Mutating an antibody against a luciferase domain-containing protein

Target, a luciferase domain-containing protein: MTLALRALAQLATWPDLVQAVPSCGLGQAVSSAQGEIAHFHSDRDVDLRLTTHAIRHFAKDLKSTGAIRIVPGSQWVTIRLDAASDVDLLLTLVSVALQARQSWPDPADRPVFGCNDQRGAGFVSADTSGM

Starting antibody Fv: VH: QVQLVQSGAEVKKPGASVKVSCKASGYTFTEDDTHWVRQAPGQGLEWMGWIDPSSGGTNYAQKVQGRVTMTADTSTSTAYMDLRSLRSDDTAVYYCARLDWTEPDDVWGQGTTVTVSS VL: DIVMTQTPLSLSVTPGQPASISCKSSQSLLDEDGEILLYWYLQKPGQPPQLLIYEGSERYSGVPDRFSGSGSGTDFTLKISRVEAEDVGIYYCMQFAQFPYTFGQGTKVEIK

Backbone model:
């Protein structure tokens, strides 16, 4: 079982979440009543919608994990799942994303820039050549 | 005292390559992307790409895709930009920068002049 | 790519007088959270660029309050209420809403 499938299996037990086709068309989405929370684009790469407020508030902690890519101008972060502890981090951040969406709901009339993968801004090739 | 210190000026012929170094100090190098921006003589600024030192992941502007390689050495806190198949229109000052919009904080290197003359 | 258009490309200003620089983007720079994805930079002669204004209107640390940014959507303005000799240089707007990140052409500000 891939780390992404493990994460999806655990999120499937959460009563406030549903799984669907992502708005970007690639992979699997996890959504709440307030909208999309995560896009699973591969066995290892997940785009997570944290909101700009949460990203700015937690920026140093997010950067220190080594597993999270912050993209300038994006309300999404990209998480690389390389170990079981990264799944635990993802599950924690889904909880943060759910709370952030309740505190700072999306305005209905604002433009949407899409997830990091749709913008071409996620992880651009993991370096597998040297290891 | 956050600093980015770049390697010295280079003069190259068309078809050659150049590797510019950018040594970081005063911040945790692995926590922030290093961006590369160039400026041709009398011209504006052009973003070239970034490298994430923690993962080695990169994103390159399409105009330089295929000719540029950005790398990072975390043991020396040094980013590198290698530009190949040089052309006369690659003559520019090349800057490295930490562009942290989340806390907003900006640090720029002093610039490295690369002259490509035929 | 998002095209950033600055006007004017050059300003010659009497010391103590105001200056105003326009930046227009080919696409909206407003994100879903209400953030304006536009920075203003100053490049003084012989120096790298330095951040002046972030999020369209917020002054970076240490930037004097004679600098102000305004605008939304696609139309942005940088104002200098009273130009001083240290303000000479080239001003750039930059967007980070879409890769590749792009700059305006620059506006050169000189003292008469």
């Amino acid at each position: 079982m891939t780390l992404a499938l493990r994460a999806l299996a655990q999120l499937a037990t959460w009563p406030d979440l549903v799984q669907a086709v992502p708005s970007c068309g690639l992979g699997q989405a996890v959504s709440s009543a307030q909208g999309e929370i995560a896009h699973f684009h591969s066995d290892r790469d997940v785009d997570l919608r944290l909101t700009t407020h949460a990203i700015r508030h937690f920026a140093k902690d997010l950067k220190s994990t080594g597993a999270i890519r912050i993209v300038p101008g994006s309300q999404w972060v990209t998480i690389r799942l390389d170990a079981a502890s990264d799944v635990d981090l993802l599950l924690t951040l889904v909880s943060v994303a759910l709370q952030a969406r309740q505190s700072w709901p999306d305005p209905a009339d604002r433009p949407v820039f899409g997830c990091n993968d749709q913008r071409g801004a996620g992880f651009v090739s993991a370096d597998t050549s040297g290891m | 005292q956050v600093q980015l210190v770049q390697s010295g000026a280079e003069v190259k012929k068309p078809g050659a390559s150049v590797k510019v170094s950018c040594k970081a100090s005063g911040y945790t190098f692995t926590e922030d992307d290093t961006h590369w921006v160039r400026q041709a003589p009398g011209q504006g600024l052009e973003w070239m790409g970034w490298i994430d030192p923690s993962s080695g992941g990169t994103n390159y502007a399409q105009k330089v895709q295929g000719r540029v390689t950005m790398t990072a050495d975390t043991s020396t806190s040094t980013a590198y930009m290698d530009l190949r198949s040089l052309r006369s229109d690659d003559t520019a000052v090349y800057y490295c920068a930490r562009l942290d919009w989340t806390e907003p904080d900006d640090v720029w290197g002093q610039g490295t002049t690369v002259t490509v003359s035929s | 790519d998002i095209v950033m258009t600055q006007t004017p490309l050059s300003l010659s200003v009497t010391p103590g007088q105001p200056a105003s620089i326009s930046c227009k983007s080919s696409q909206s720079l407003l994100d879903e959270d209400g953030e304006i994805l536009l920075y203003w930079y100053l490049q003084k002669p012989g120096q790298p660029p330095q951040l002046l204004i972030y999020e369209g209107s917020e002054r970076y640390s240490g930037v004097p309050d004679r600098f102000s940014g305004s605008g939304s959507g696609t139309d942005f303005t940088l104002k200098i209420s009273r130009v001083e000799a240290e303000d000479v240089g080239i001003y750039y707007c930059m967007q980070f809403a879409q890769f590749p990140y792009t700059f305006g052409q620059g506006t050169k500000v000189e003292i008469k």

The site combines helical stretches bearing Thr52, Arg56, Lys63 and Arg119 with loops bearing Arg69, Pro72 and Phe113. Antibody residues are marked HC (heavy chain) or LC (light chain) and numbered sequentially along each chain; unmarked residues are the target's. Nothing here is measured: all structures and outcomes are computer predictions. Each mutant is built on the baseline, the best design so far.

HC Glu31 rests against Lys63. Is HC Glu31→Asp a gain, a loss or a wash? A predicted wash, so the baseline stays. The shorter acid still reaches Lys63, which suggests that the extra length adds little.

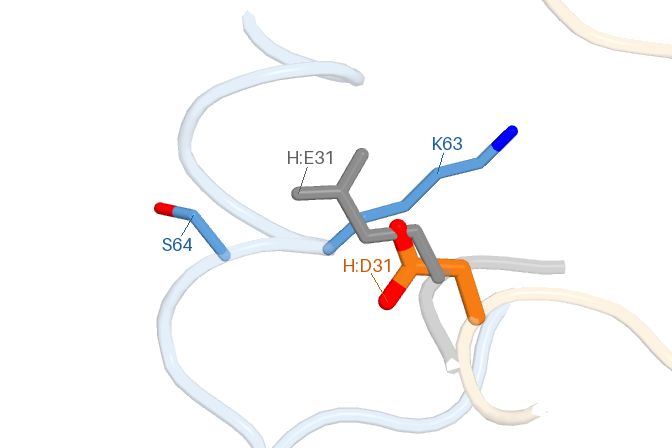
HC Glu31→Asp beside Lys63 and Ser64, with the old side chain gray, the new one orange and target residues blue. The close-ups each come from a single predicted structure, whose polar contacts are dashed; the text follows the consensus of the predictions, so the two can differ.

HC Thr102, in CDR-H3, grazes Ile55, Arg56, Ala59, Lys63 and Ile70. Is HC Thr102→Arg an upgrade? No, it is a predicted downgrade. The mutant cannot be placed reliably on the target, perhaps because a long, positive side chain fits poorly near Arg56 and Lys63.

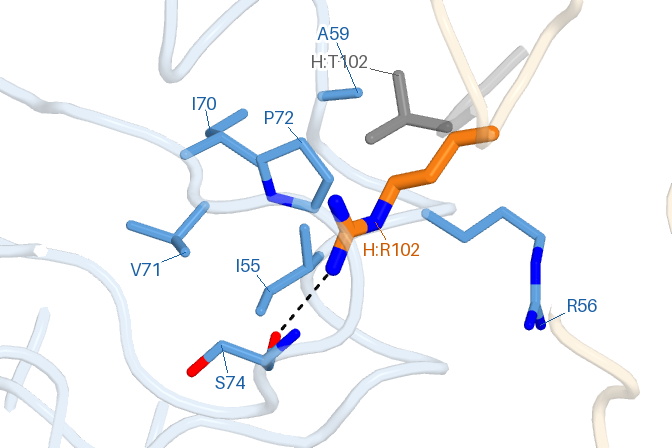
HC Thr102→Arg among Ile55, Arg56, Ala59 and Ile70.

HC Asp32 and HC Asp100 form salt bridges with Lys63, while LC Leu30 brushes Pro111 and Phe113. Is HC Asp32→Glu + HC Asp100→Asn + LC Leu30→Ile better, worse or the same? About the same in the prediction, so it is set aside. HC Glu32 keeps its bridge and LC Ile30 meets Arg110, but neutral HC Asn100 lets go of Lys63, and HC Asp33 loses its bridge to Arg69. Gains and losses may cancel.

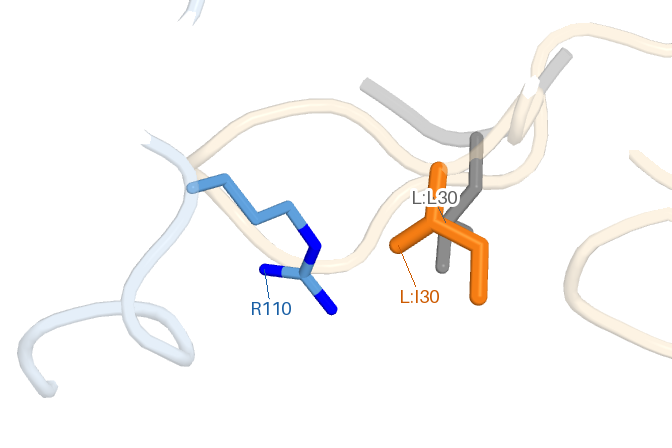
LC Leu30→Ile next to Arg110.

LC Glu32, in CDR-L1, pairs with Arg49, touches Gln75 and Val112, and lies near the like-charged Asp106. Would LC Glu32→Asp bind more or less avidly? About equally, as modelled, and the baseline stands. Aspartate gives up Val112 but retains the other neighbors, so keeping the charge may be enough here.

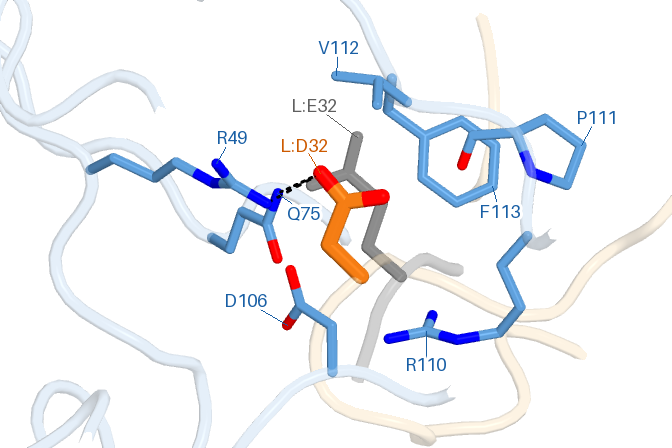
LC Glu32→Asp with Arg49, Gln75, Asp106 and Val112.

LC Ala97, in CDR-L3, sits against Phe113, and its backbone hydrogen-bonds to Arg119. Is LC Ala97→Tyr a good idea or a bad one? A bad one: predicted binding drops sharply. No trustworthy arrangement of the complex emerges, possibly because a large ring cannot fit where a methyl group sits.

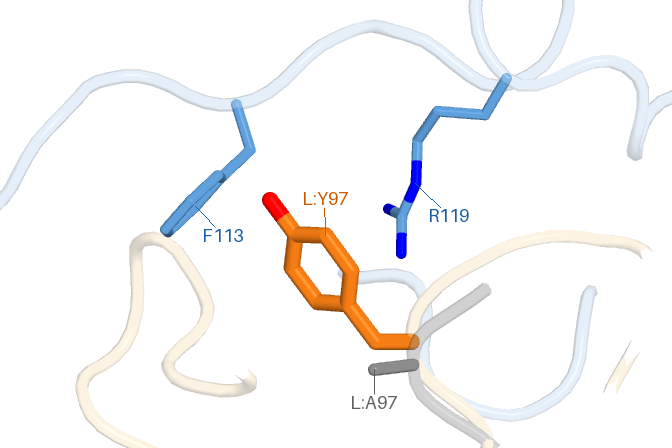
LC Ala97→Tyr beside Phe113 and Arg119.

HC Ser55 touches Phe123, and HC Thr102 skims the helix around Ala59. HC Trp101 spreads over Thr52, Arg56, Val71, Pro72 and Gly73, its backbone hydrogen-bonded to Arg56. Does HC Ser55→Thr + HC Trp101→Phe + HC Thr102→Ser bring a gain, a loss or neither? A predicted loss, with the antibody's placement uncertain. Shrinking the broad tryptophan ring is a plausible cause, though the mutations are not tested separately.

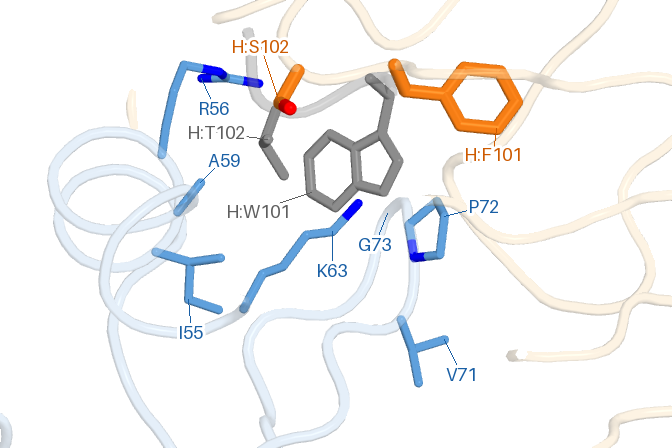
HC Trp101→Phe + HC Thr102→Ser near Arg56, Ala59, Val71 and Pro72.

HC Ser54 has no lasting target contact, LC Glu32 pairs with Arg49, and LC Tyr101 leans on Pro72 and hydrogen-bonds to its backbone. Is HC Ser54→Leu + LC Glu32→Leu + LC Tyr101→Ser an upgrade on the baseline? No, it is a steep computed downgrade. The modelled complex is too uncertain to read; the lost charge, the lost ring or the added bulk could each contribute.

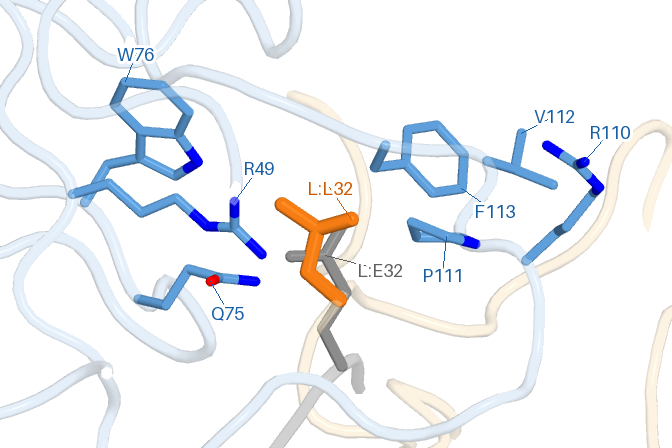
LC Glu32→Leu among Arg49, Gln75, Val112 and Phe113.

LC Phe99, in CDR-L3, lies against Ala121. Does LC Phe99→Trp bind less or more avidly? Far more avidly, by prediction, and it becomes the baseline. Tryptophan covers Gly120 as well as Ala121, and its backbone hydrogen-bonds to that of Arg119. Elsewhere, HC Asp52 reaches Phe123 and HC Asn59 bonds to the Gly122 backbone, although hydrogen bonds to Thr52, Arg56 and Pro72 are lost. The larger ring probably fits this stretch of the target more fully.

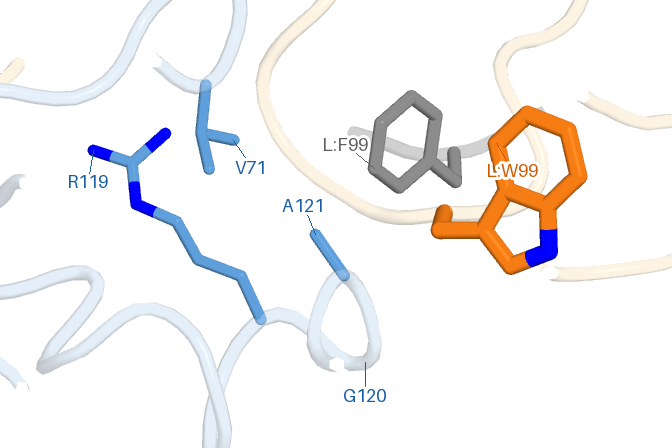
LC Phe99→Trp with Val71, Arg119, Gly120 and Ala121.

In this baseline, HC Glu31 touches Lys63, and LC Ala97 meets Phe113 and Arg119. LC Glu32 rests on Val112 and makes hydrogen bonds with Gln75, Arg110 and Phe113. Is HC Glu31→Asp + LC Glu32→Asp + LC Ala97→Val a good or bad idea? A good one: predicted affinity rises, and all three mutations join the baseline.

The antibody shifts on the target. LC Asp32 forms a salt bridge with Arg119, hydrogen-bonds with Gly73, Gln75 and Arg110, and nestles against Ser74 and Phe113. HC Asp31 adds Ser64, LC Val97 only brushes Pro72 and Gly73, and HC Asp52 trades Phe123 for a bridge to Arg69. Each aspartate alone makes little difference to the starting design, so the gain may come from the valine, the combination or the presence of LC Trp99.

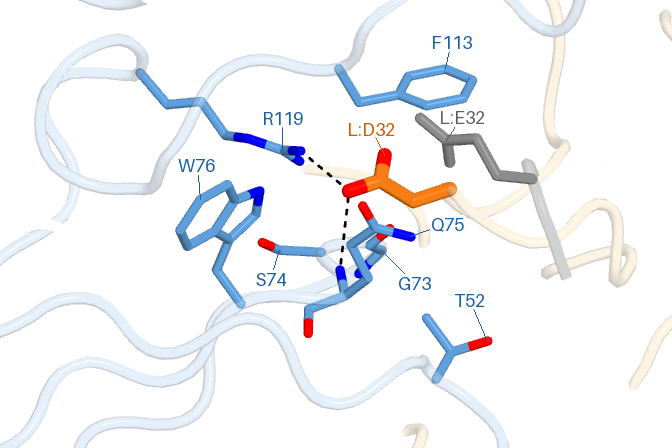
LC Glu32→Asp near Gly73, Gln75, Phe113 and Arg119, with the old antibody overlaid on the new pose.

HC Asp31 touches Lys63 and Ser64, HC Trp50 lies along Arg69, and LC Asp32 pairs with Arg119. Gain, loss or wash for HC Asp31→Tyr + HC Trp50→Glu + LC Asp32→Gln? A heavy predicted loss. HC Tyr31 meets Lys60 and Ser64, HC Glu50 finds no steady partner, and LC Gln32 holds the Gly73 loop but cannot form the Arg119 bridge. HC Asp32 also loses its bridge to Lys63, as do HC Asp33 and HC Asp52 to Arg69. This broad loss of charge pairing is the likely cause.

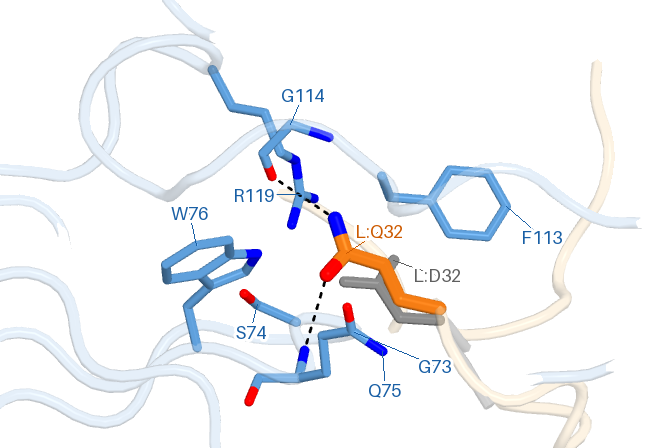
LC Asp32→Gln among Gly73, Gln75, Gly114 and Arg119.

With HC Trp50 of CDR-H2 lying along Arg69, is HC Trp50→Tyr an upgrade? No, it is a predicted sideways move, and tryptophan stays. Tyrosine keeps the contact and adds a hydrogen bond to Arg69. Either aromatic ring seems able to support the arginine.

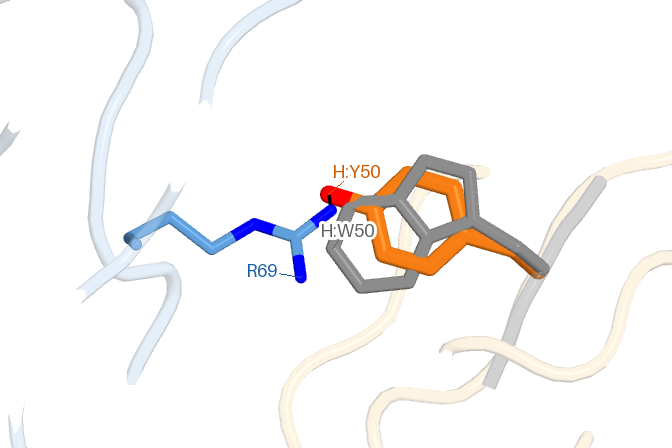
HC Trp50→Tyr next to Arg69.

HC Trp101 now spans Thr52, Ile55, Arg56 and Ile70 through Pro72. LC Asp31 hydrogen-bonds to Thr52 and pairs with Arg56, while LC Phe96 grazes Pro72 and Gly73. Is HC Trp101→Tyr + LC Asp31→Ala + LC Phe96→Ser better, worse or the same? Far worse, as computed, with no dependable placement. Reduced aromatic surface and a missing acid are both plausible reasons.

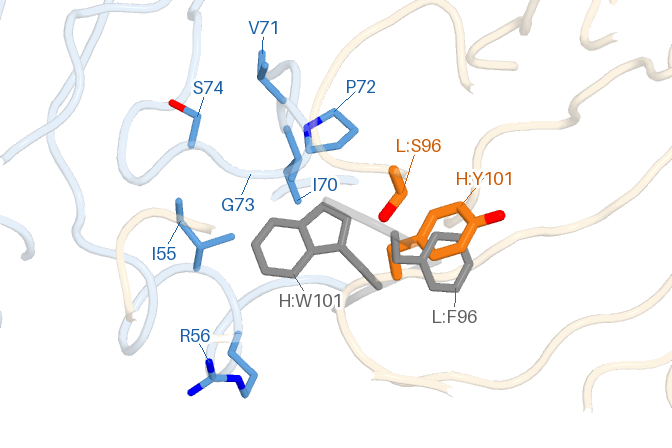
HC Trp101→Tyr + LC Phe96→Ser near Ile55, Arg56, Pro72 and Gly73.

HC Ser54, in CDR-H2, still has no regular partner on the target. Would HC Ser54→Leu alone bind more or less avidly? Much less avidly, the prediction says. Leucine reaches Gly66, and HC Asp31 loses Ser64, but these small changes do not explain so large a drop. This mutation may also contribute to the loss in the earlier mutant that carries it.

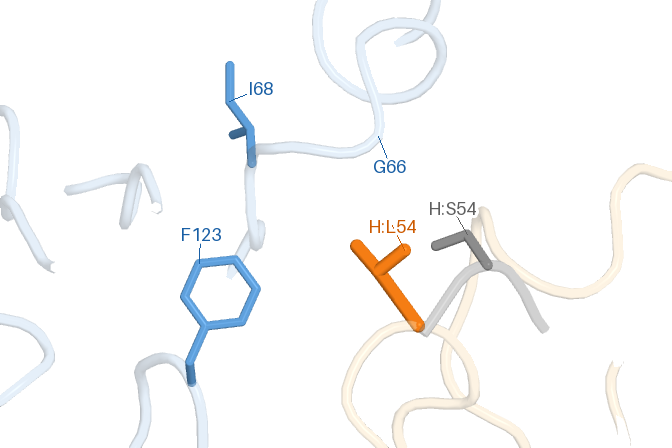
HC Ser54→Leu with Gly66, Ile68 and Phe123.

HC Asp100 and HC Glu103 both pair with Lys63, the latter also touching Ala59, and LC Asp32 pairs with Arg119. Is HC Asp100→Thr + HC Glu103→Trp + LC Asp32→Met a good idea or a bad one? A bad one: expected binding falls steeply. The antibody shifts, HC Thr100 loses contact, HC Trp103 just skims Arg56, and LC Met32 keeps only Gln75 and Phe113. HC Asp33 picks up Lys63, but that apparently cannot make up for the removed acids.

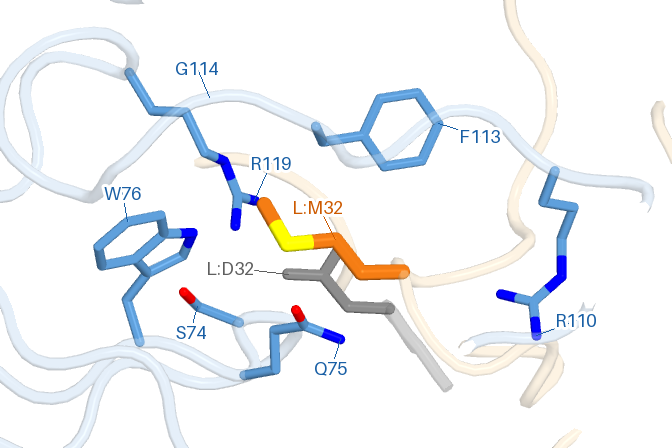
LC Asp32→Met among Gln75, Arg110, Phe113 and Arg119.

HC Asp33 pairs with Arg69, and LC Asp31 with Arg56. LC Asp33 hydrogen-bonds to Thr52 and Gln75, though it sits near the like-charged Asp106. Is HC Asp33→Phe + LC Asp31→Gly + LC Asp33→Leu a gain, a loss or a wash? A large predicted loss, leaving no reliable picture of the complex. Any relief of repulsion from Asp106 is probably outweighed by the lost salt bridges and hydrogen bonds.

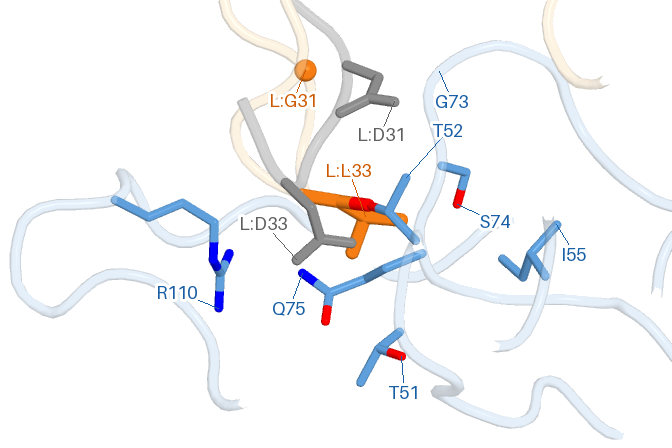
LC Asp33→Leu + LC Asp31→Gly near Thr51, Thr52, Gly73 and Gln75.

The best design carries HC Glu31→Asp + LC Glu32→Asp + LC Ala97→Val + LC Phe99→Trp. It is predicted to bind far better than the start, and its interface is modelled with confidence.

Final sequence: VH: QVQLVQSGAEVKKPGASVKVSCKASGYTFTDDDTHWVRQAPGQGLEWMGWIDPSSGGTNYAQKVQGRVTMTADTSTSTAYMDLRSLRSDDTAVYYCARLDWTEPDDVWGQGTTVTVSS VL: DIVMTQTPLSLSVTPGQPASISCKSSQSLLDDDGEILLYWYLQKPGQPPQLLIYEGSERYSGVPDRFSGSGSGTDFTLKISRVEAEDVGIYYCMQFVQWPYTFGQGTKVEIK

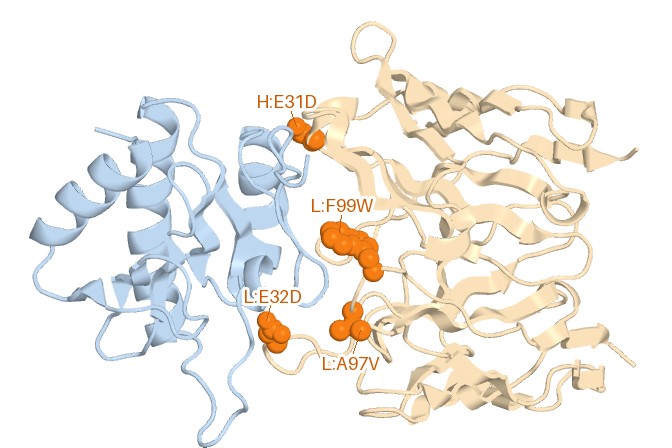
The whole final complex, with the target pale blue, the antibody pale orange and the side chains that differ from the start as orange spheres.

What does this target want from a binder? The predictions favor acids facing its basic residues: HC Asp32, HC Asp100 and HC Glu103 at Lys63; HC Asp33 and HC Asp52 at Arg69; LC Asp31 and LC Glu55 at Arg56; and LC Asp32 at Arg119. LC Asp33 adds hydrogen bonds to Thr52 and Gln75.

They also favor aromatic rings among those charges. Tryptophan at LC 99 is the clearest single gain, and it ends up against Pro72, as does LC Tyr101. HC Trp101 spans helix and loop, and HC 50 accepts tryptophan or tyrosine beside Arg69.

The predictions argue against arginine at HC 102, leucine at HC 54 and tyrosine at LC 97, where the smaller alanine and valine are accommodated. They also disfavor stripping out several acids or shrinking HC Trp101, though that evidence comes only from combined mutations.